Client: The target is a TIGR03086 family protein from Actinomycetes, or possibly one domain of it.

Its sequence is: MTGPPADAAELLERALGYTTVSLGLVRPDLLSRPTPCAGWDLGALLRHLNDSLLALLEATDTGRVAVPSSAADEAGGDADPVGTLRWRARTLLARCAAGSGPDVVAVGERWLAARTVAATGALEIAVHGWDVARACGADRPLPSSFARRLLEVSNLLVDDGDRPARFAPPLPVHDGGGVDVRLLAFLGRATAQGVAPGTRR

The starting design, a 76-residue minibinder, is: MSMEEDLEVRKKIIRRWFSFIMDIKEEEGVEYALEVFRVLSAELRISIKDFAEVYGEEPARKLEELLKKKEEEFRA

Computed backbone of the complex, before any changes:
Amino acid sequence: MTGPPADAAELLERALGYTTVSLGLVRPDLLSRPTPCAGWDLGALLRHLNDSLLALLEATDTGRVAVPSSAADEAGGDADPVGTLRWRARTLLARCAAGSGPDVVAVGERWLAARTVAATGALEIAVHGWDVARACGADRPLPSSFARRLLEVSNLLVDDGDRPARFAPPLPVHDGGGVDVRLLAFLGRATAQGVAPGTRR
Amino acid sequence: MSMEEDLEVRKKIIRRWFSFIMDIKEEEGVEYALEVFRVLSAELRISIKDFAEVYGEEPARKLEELLKKKEEEFRA
């Protein structure tokens, strides 16, 4: 009996579900809206999410992730990025539910446990799902029980050495914020409590 | 590929997401939980019948009643 691999897979499944709900808010006319990810409009965020899901599928299918530079620098090219995202999310969910994939994944030059890659992916996908909702003008809180689990994972990913190249550097953490605020700050996301308001949409 | 494999995968998805939806219900309220269920069911084409295959007919009937009530409140 292996350790709790279902825990990491369950986290990823929850992140995929949470973010899929946020994707339902996206319309083509919103793609130029800014997101909480400074320098990225919604279109760029969706391309980054697509790359993240592809990387997770590669990890599951092959045991390797060869990740190119940021897709945010490339103008469109995918006529239906939301549709591609939905398909990749459904496919990855099926892989997770089936228990597919190797126990160890090569991510660039590092070897990581598959559960670490899945948990890291869950963090990225959930936070970007939150970013998508915000860009669309909606507030979709991460439920505290889910955010707590993700924060525990983020604490286990101490230092940049364990962080996949796709995550932004962490922002300073402010005590006194809720679990969701601390999680977002760790993943490099600004919230009203953790970032000086310099630019408003 | 395998129709049986697809069915078992769908059942696992339903179980995992329903557990998550129940956490949302506990933390954020039944309205948000039902919205999440509605969106995910539509996105993944999970029917009330699929739900019944996992949890049984009575829980599925109760869920269907809740969804119907929510729709009526929305249209009122």

Where does it sit?

Consultant: It covers a helical surface of the target, including Gly17, Val21, Leu93 and Ala97, and reaches the loop around Pro143. Charged target residues such as Glu13, Arg14 and Arg86 border the site. All structures and outcomes here are computed, resting on a prediction model's interface score without experimental confirmation.

Client: What happens with the binder replacements K12I, E28M and Y32N?

Consultant: That candidate comes out far behind in the prediction. In the template, meaning the best design so far, Lys12 and Tyr32 hydrogen-bond to the target backbone at Ala97 and Pro141 respectively, while Glu28 grazes the loop. Isoleucine has no polar tip, and asparagine lacks tyrosine's reach. No reliable pose emerges, and the blame cannot be divided.

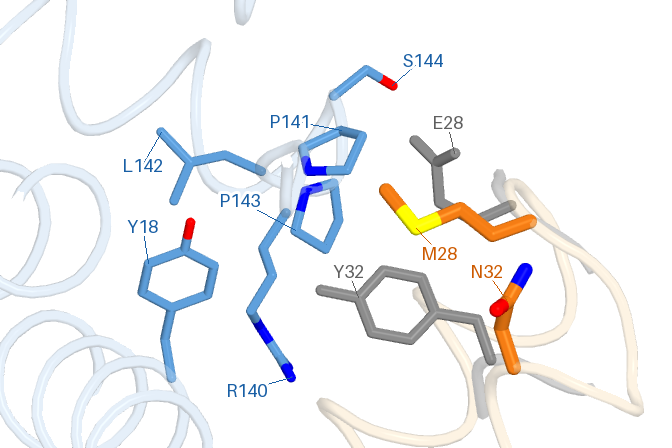
E28M and Y32N near target Arg140, Pro141 and Pro143, with old side chains gray, new ones orange and target residues blue. In every panel, a dashed line is a polar contact in that particular model; the text counts only contacts that most of the models share.

Client: And Y32R with E35L?

Consultant: It is far inferior by the score, with no dependable placement. Both positions lie in the binder's second helix, where Tyr32 rests against target Arg140 and Glu35 brushes it. Adding a positive charge and removing a negative one beside that arginine may be unfavorable.

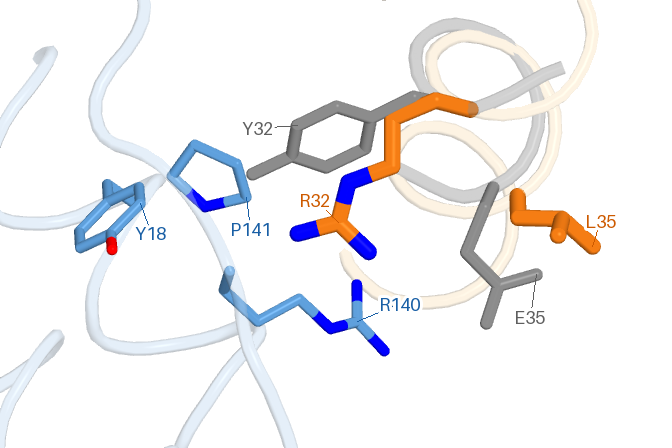
Y32R and E35L laid onto the template's pose, near target Tyr18, Arg140 and Pro141.

Client: How about I24V and A33G?

Consultant: They come out about level, so the template stays. The smaller Val24 still meets target Pro143, and position 33 has no steady contact either way. Binder Asp23 gains a hydrogen bond to target Ser145, while binder Phe20 loses target Phe146.

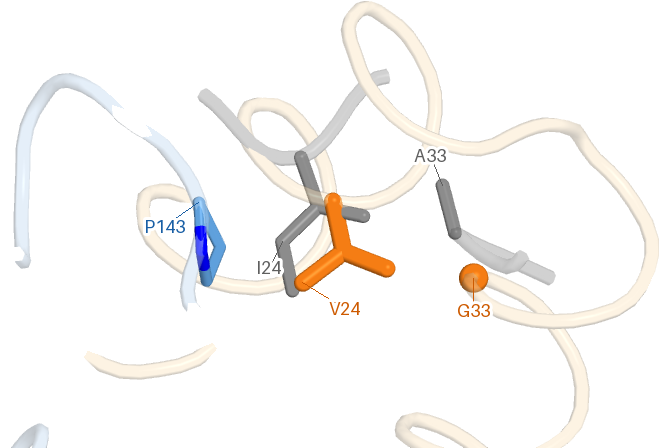
I24V and A33G with target Pro143.

Client: What does W17R do?

Consultant: It falls far behind in the prediction. Trp17, in the binder's first helix, has no steady target contact, so lost contacts don't explain why the pose becomes uncertain. Its ring may support the binder's fold, or a charge may be unwelcome there.

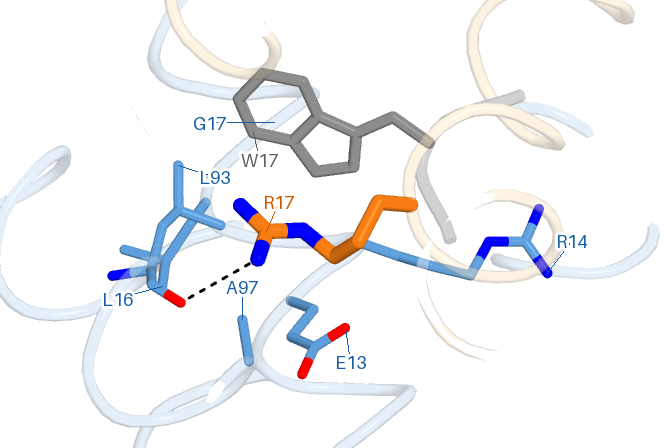
W17R near target Glu13, Arg14, Gly17 and Leu93.

Client: Take V9F, F20V and Y32K together.

Consultant: By the score they are far inferior, and no trustworthy pose remains. The template's Phe20 nestles among target Arg14, Tyr18, Pro143 and Phe146, a space valine probably cannot fill. But the candidate also enlarges Val9 beside target Ala94 and puts lysine near target Arg140, so several causes are possible.

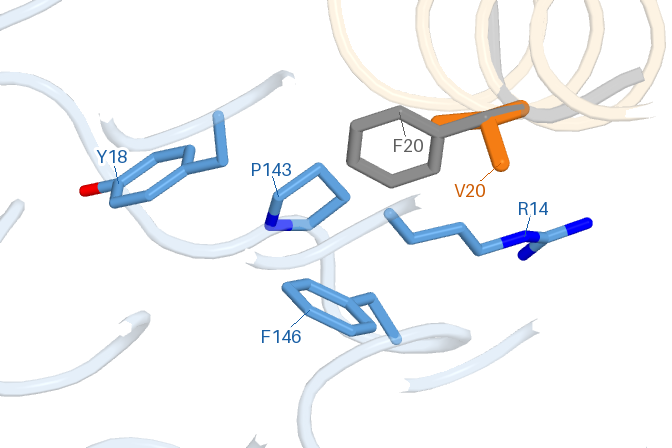
F20V laid onto the template's pose, among target Arg14, Tyr18, Pro143 and Phe146.

Client: And V9I alone?

Consultant: The score is essentially unchanged, and Val9 stays. Isoleucine touches target Ala98 where valine touches Ala94, apparently an even trade of small nonpolar contacts.

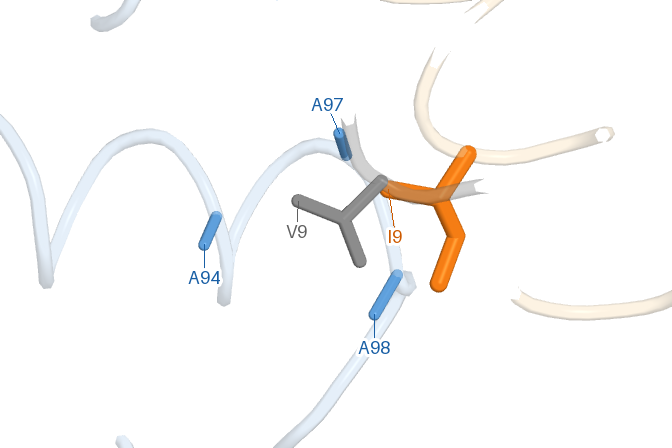
V9I beside target Ala94, Ala97 and Ala98.

Client: What about V36I with L44D?

Consultant: This pair comes out far behind and cannot be placed with confidence. Binder Val36 lies against target Val21, and binder Leu44 against target Arg90. Aspartate might seem to suit an arginine, but it gives up leucine's nonpolar surface and favors helices less. The extra bulk at 36 could also matter.

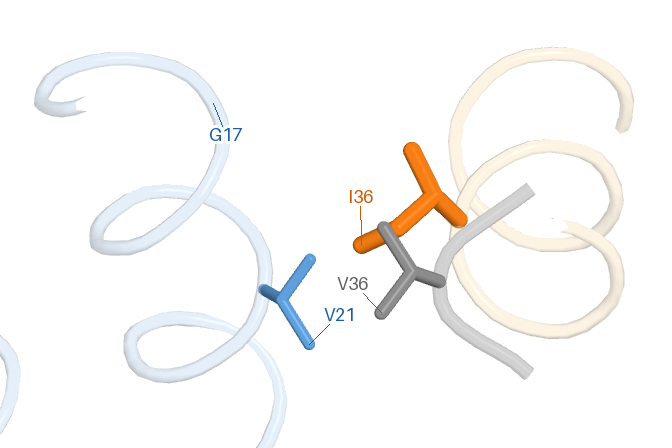
V36I laid onto the template's pose, near target Gly17 and Val21.

Client: How do F20Q and V36K fare?

Consultant: They are far inferior by the score, leaving no convincing pose. Glutamine removes the ring lying against target Tyr18 and Phe146, and lysine brings a charge toward target Val21. Both plausibly spoil nonpolar packing, though neither is isolated.

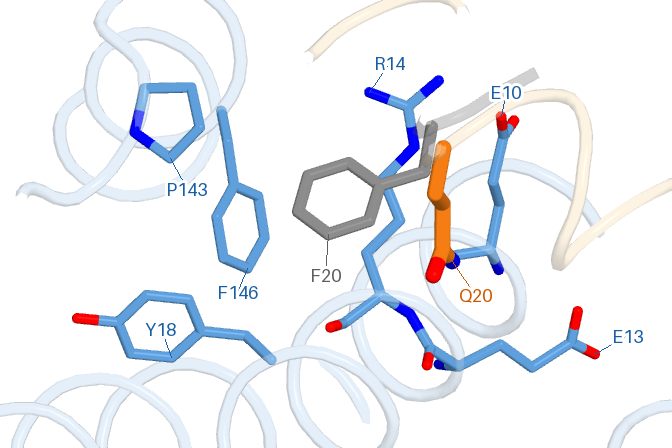
F20Q laid onto the template's pose, near target Arg14, Tyr18, Pro143 and Phe146.

Client: And S19E with V39A?

Consultant: This candidate comes out ahead in the prediction and becomes the template. Binder position 19 loses its hydrogen bond to target Arg14, while Ala39 touches target Thr20 as well as Val21. The pose shifts: binder Trp17 now meets target Ala94 and Ala97 and hydrogen-bonds to the Leu93 backbone, as binder Val9, Lys12 and Ile13 give up packing there. Alanine may allow a closer approach, but the credit belongs to the pair.

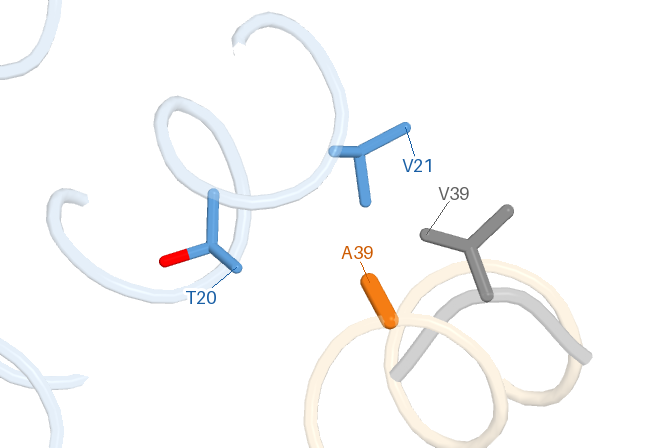
V39A with target Thr20 and Val21.

Client: What does A39L do from there?

Consultant: It comes out far behind. Leucine only skims target Val21 and Arg140, the binder moves, and its Trp17 loses target Leu93 and Ala94. This spot seems to have room for alanine or valine, but little more.

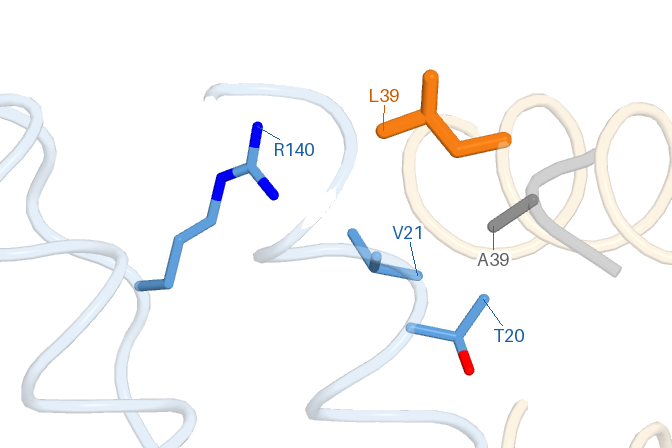
A39L near target Thr20, Val21 and Arg140.

Client: How about I24V with Y32L?

Consultant: The score rates it far inferior, and its placement is uncertain. In this template, binder Ile24 leans on target Arg14 and binder Tyr32 on target Pro143. The earlier tolerance of I24V points toward the lost tyrosine ring, although that comparison involves a different pose.

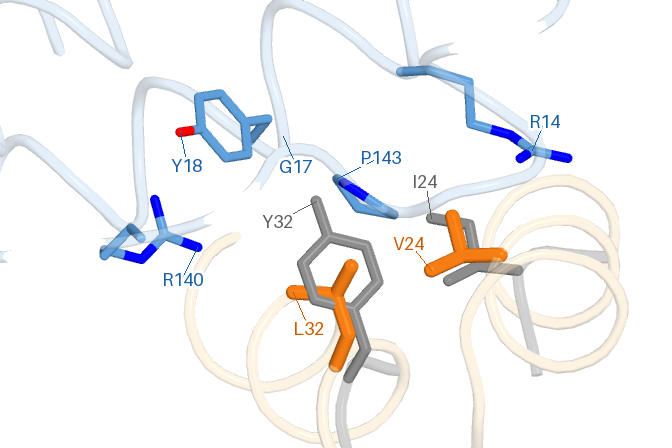
Y32L and I24V laid onto the template's pose, near target Arg14, Tyr18, Arg140 and Pro143.

Client: And L40M?

Consultant: It lands far behind in the prediction. Binder Leu40 sits against target Thr20 and Leu93, whereas methionine hardly reaches Val21. The pose shifts, again taking binder Trp17 off target Ala94 and the Leu93 backbone. Both side chains are nonpolar, so leucine's branched shape probably matters.

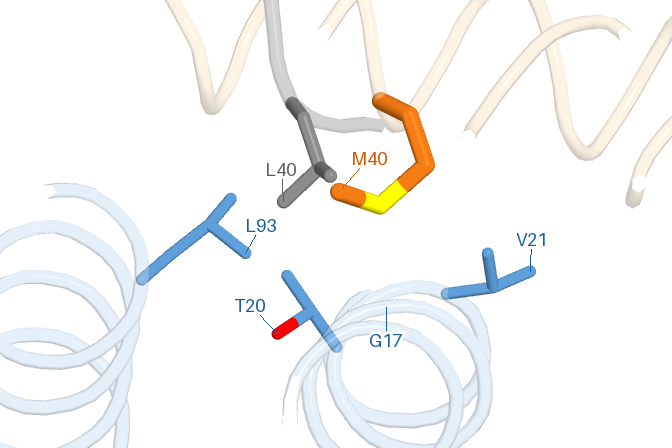
L40M among target Gly17, Thr20, Val21 and Leu93.

Client: What about I13K, E27R and E28K?

Consultant: Together they are far inferior by the score, with no reliable pose. Binder Ile13 covers target Ala97 and Ala98, binder Glu27 forms salt bridges with target Arg14 and Arg149, and binder Glu28 hydrogen-bonds to the target backbone from Ser144 to Phe146. Positive side chains look poorly suited to all three roles.

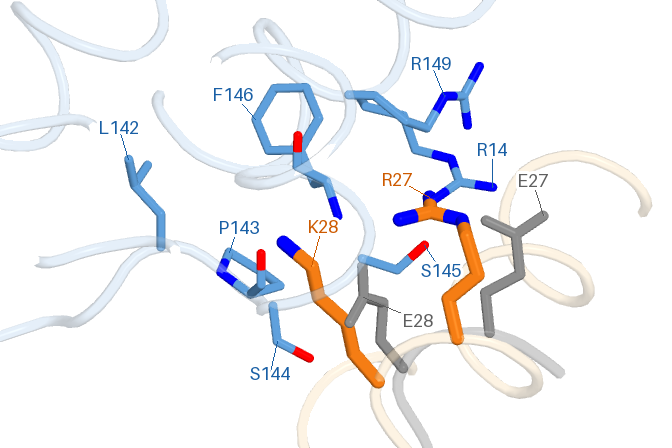
E28K and E27R laid onto the template's pose, near target Arg14, Ser144, Ser145 and Arg149.

Client: What happens with I46V?

Consultant: It comes out behind. Neither side chain steadily touches the target from this second-helix position, yet binder Trp17 loses its contacts with target Leu93, Ala94 and Ala97. The effect seems indirect, perhaps through packing within the binder.

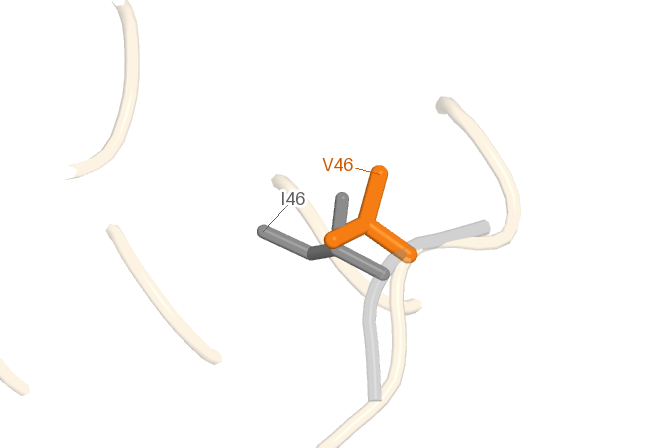
I46V, with the old binder laid onto the new pose and no target residue close enough to draw.

Client: And M3L?

Consultant: It is about even by the score and is not kept. Near the start of the binder's first helix, neither residue has a steady target contact. A backbone hydrogen bond between binder Glu43 and target Arg90 disappears without evident cost.

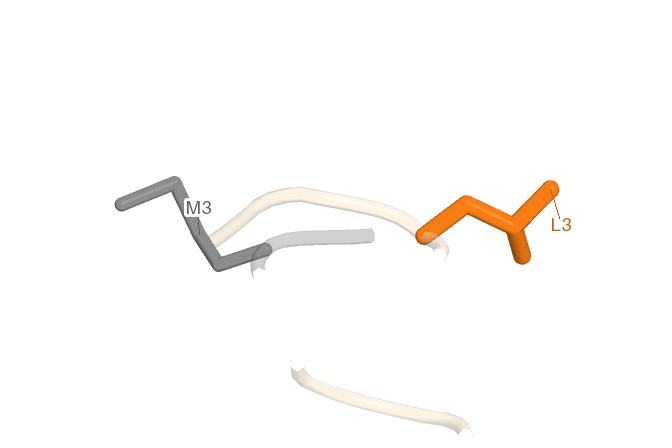
M3L, with the old binder laid onto the new pose and no target residue in range.

Client: How does V54K fare?

Consultant: It comes out far ahead in the prediction and becomes the template. Neither valine nor lysine steadily contacts the target from this second-helix position, so direct contacts don't explain the gain. The pose shifts: binder Val9 meets target Ala94 and Ala98, and binder Lys12 bonds to the target's Ala97 backbone. Meanwhile, binder Arg16 leaves target Ala97, and binder Trp17 leaves target Ala94 and the Leu93 backbone. Lysine may alter how the binder's helices settle.

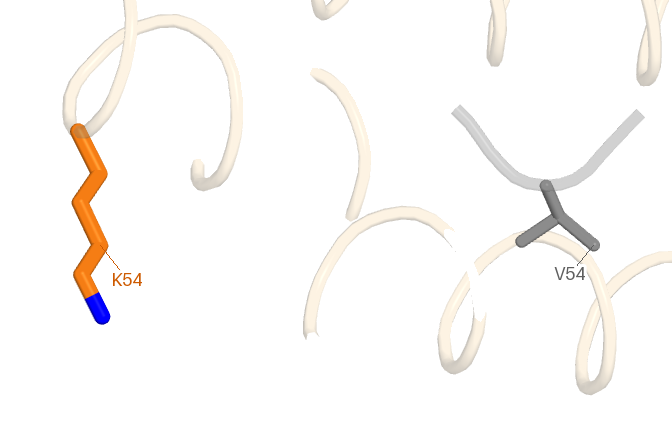
V54K, with the old binder laid onto the new pose and no target residue near enough to show.

Client: What about E27R and E28K on this template?

Consultant: They are far inferior by the score, and the pose becomes unreliable. Binder Glu27 hydrogen-bonds to target Ser145, and binder Glu28 to the backbone of target Ser144. Glutamate can accept bonds from backbone amides, which arginine and lysine side chains cannot. With binder Ile13 intact, this pair suffices for the setback.

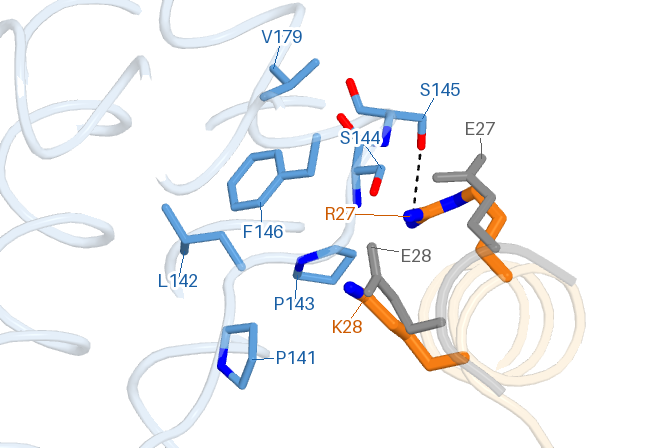
E28K and E27R near target Pro143, Ser144, Ser145 and Phe146.

Client: And V9I, V36S and S47M?

Consultant: That candidate is superior by the score, so all three are kept. Binder Ile9 lies against target Ala97 and Ala98, binder Ser36 only grazes target Val21 and Arg140, and position 47 still lacks steady contact. Binder Ile13 gains target Ala94, and binder Leu40 gains target Thr20. Target Arg140 trades a salt bridge with binder Glu35 for a hydrogen bond with binder Tyr32, which loses packing against target Pro141. V9I alone is neutral in the starting design, and no single replacement can claim this gain.

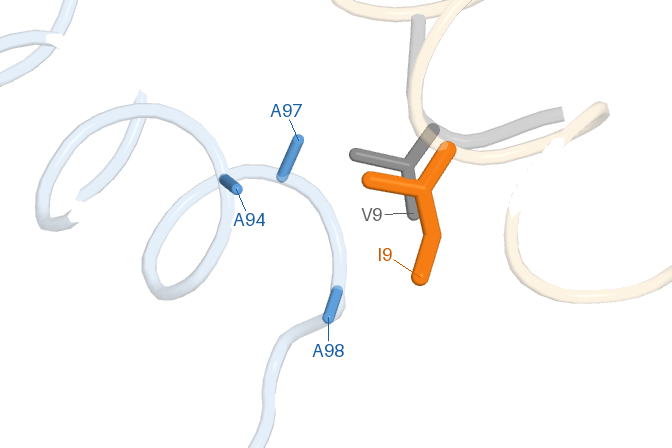
V9I against target Ala94, Ala97 and Ala98.

Client: Which design is best overall?

Consultant: The one carrying V9I, S19E, V36S, V39A, S47M and V54K. It comes out far ahead of the start, with a confidently predicted interface.

Its sequence is: MSMEEDLEIRKKIIRRWFEFIMDIKEEEGVEYALESFRALSAELRIMIKDFAEKYGEEPARKLEELLKKKEEEFRA

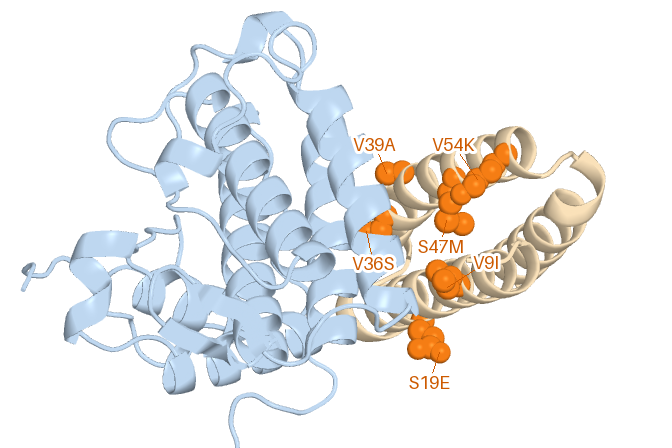
The final complex, with the target pale blue, the binder pale orange and side chains that differ from the start as orange spheres.

Client: So what does this target want from a binder?

Consultant: The predictions favor a closely fitted nonpolar center. That means aliphatic side chains at binder positions 9 and 13 over the target's Leu93 to Ala98 stretch, tryptophan at 17 against target Gly17 and Leu93, and phenylalanine at 20 beside target Tyr18 and Phe146. Near target Val21, they favor a small residue at binder position 39 and leucine at 40.

Around that center, they favor glutamates at binder positions 27 and 28 for target Ser145 and Ser144, and tyrosine at 32 for target Arg140 and Pro141. Modelled salt bridges, not probed by any replacement, join binder Arg16 to target Asp7 and Glu13, binder Asp23 to target Arg14, and binder Glu43 to target Arg86 and Arg90. Binder Lys54 is favored too, apparently indirectly.

On the binder, the predictions argue against positive charges at 27 and 28 together, arginine at 17, leucine at 39, methionine at 40 and valine at 46. Every candidate replacing Phe20 or Tyr32 also falls far behind, though always alongside other replacements.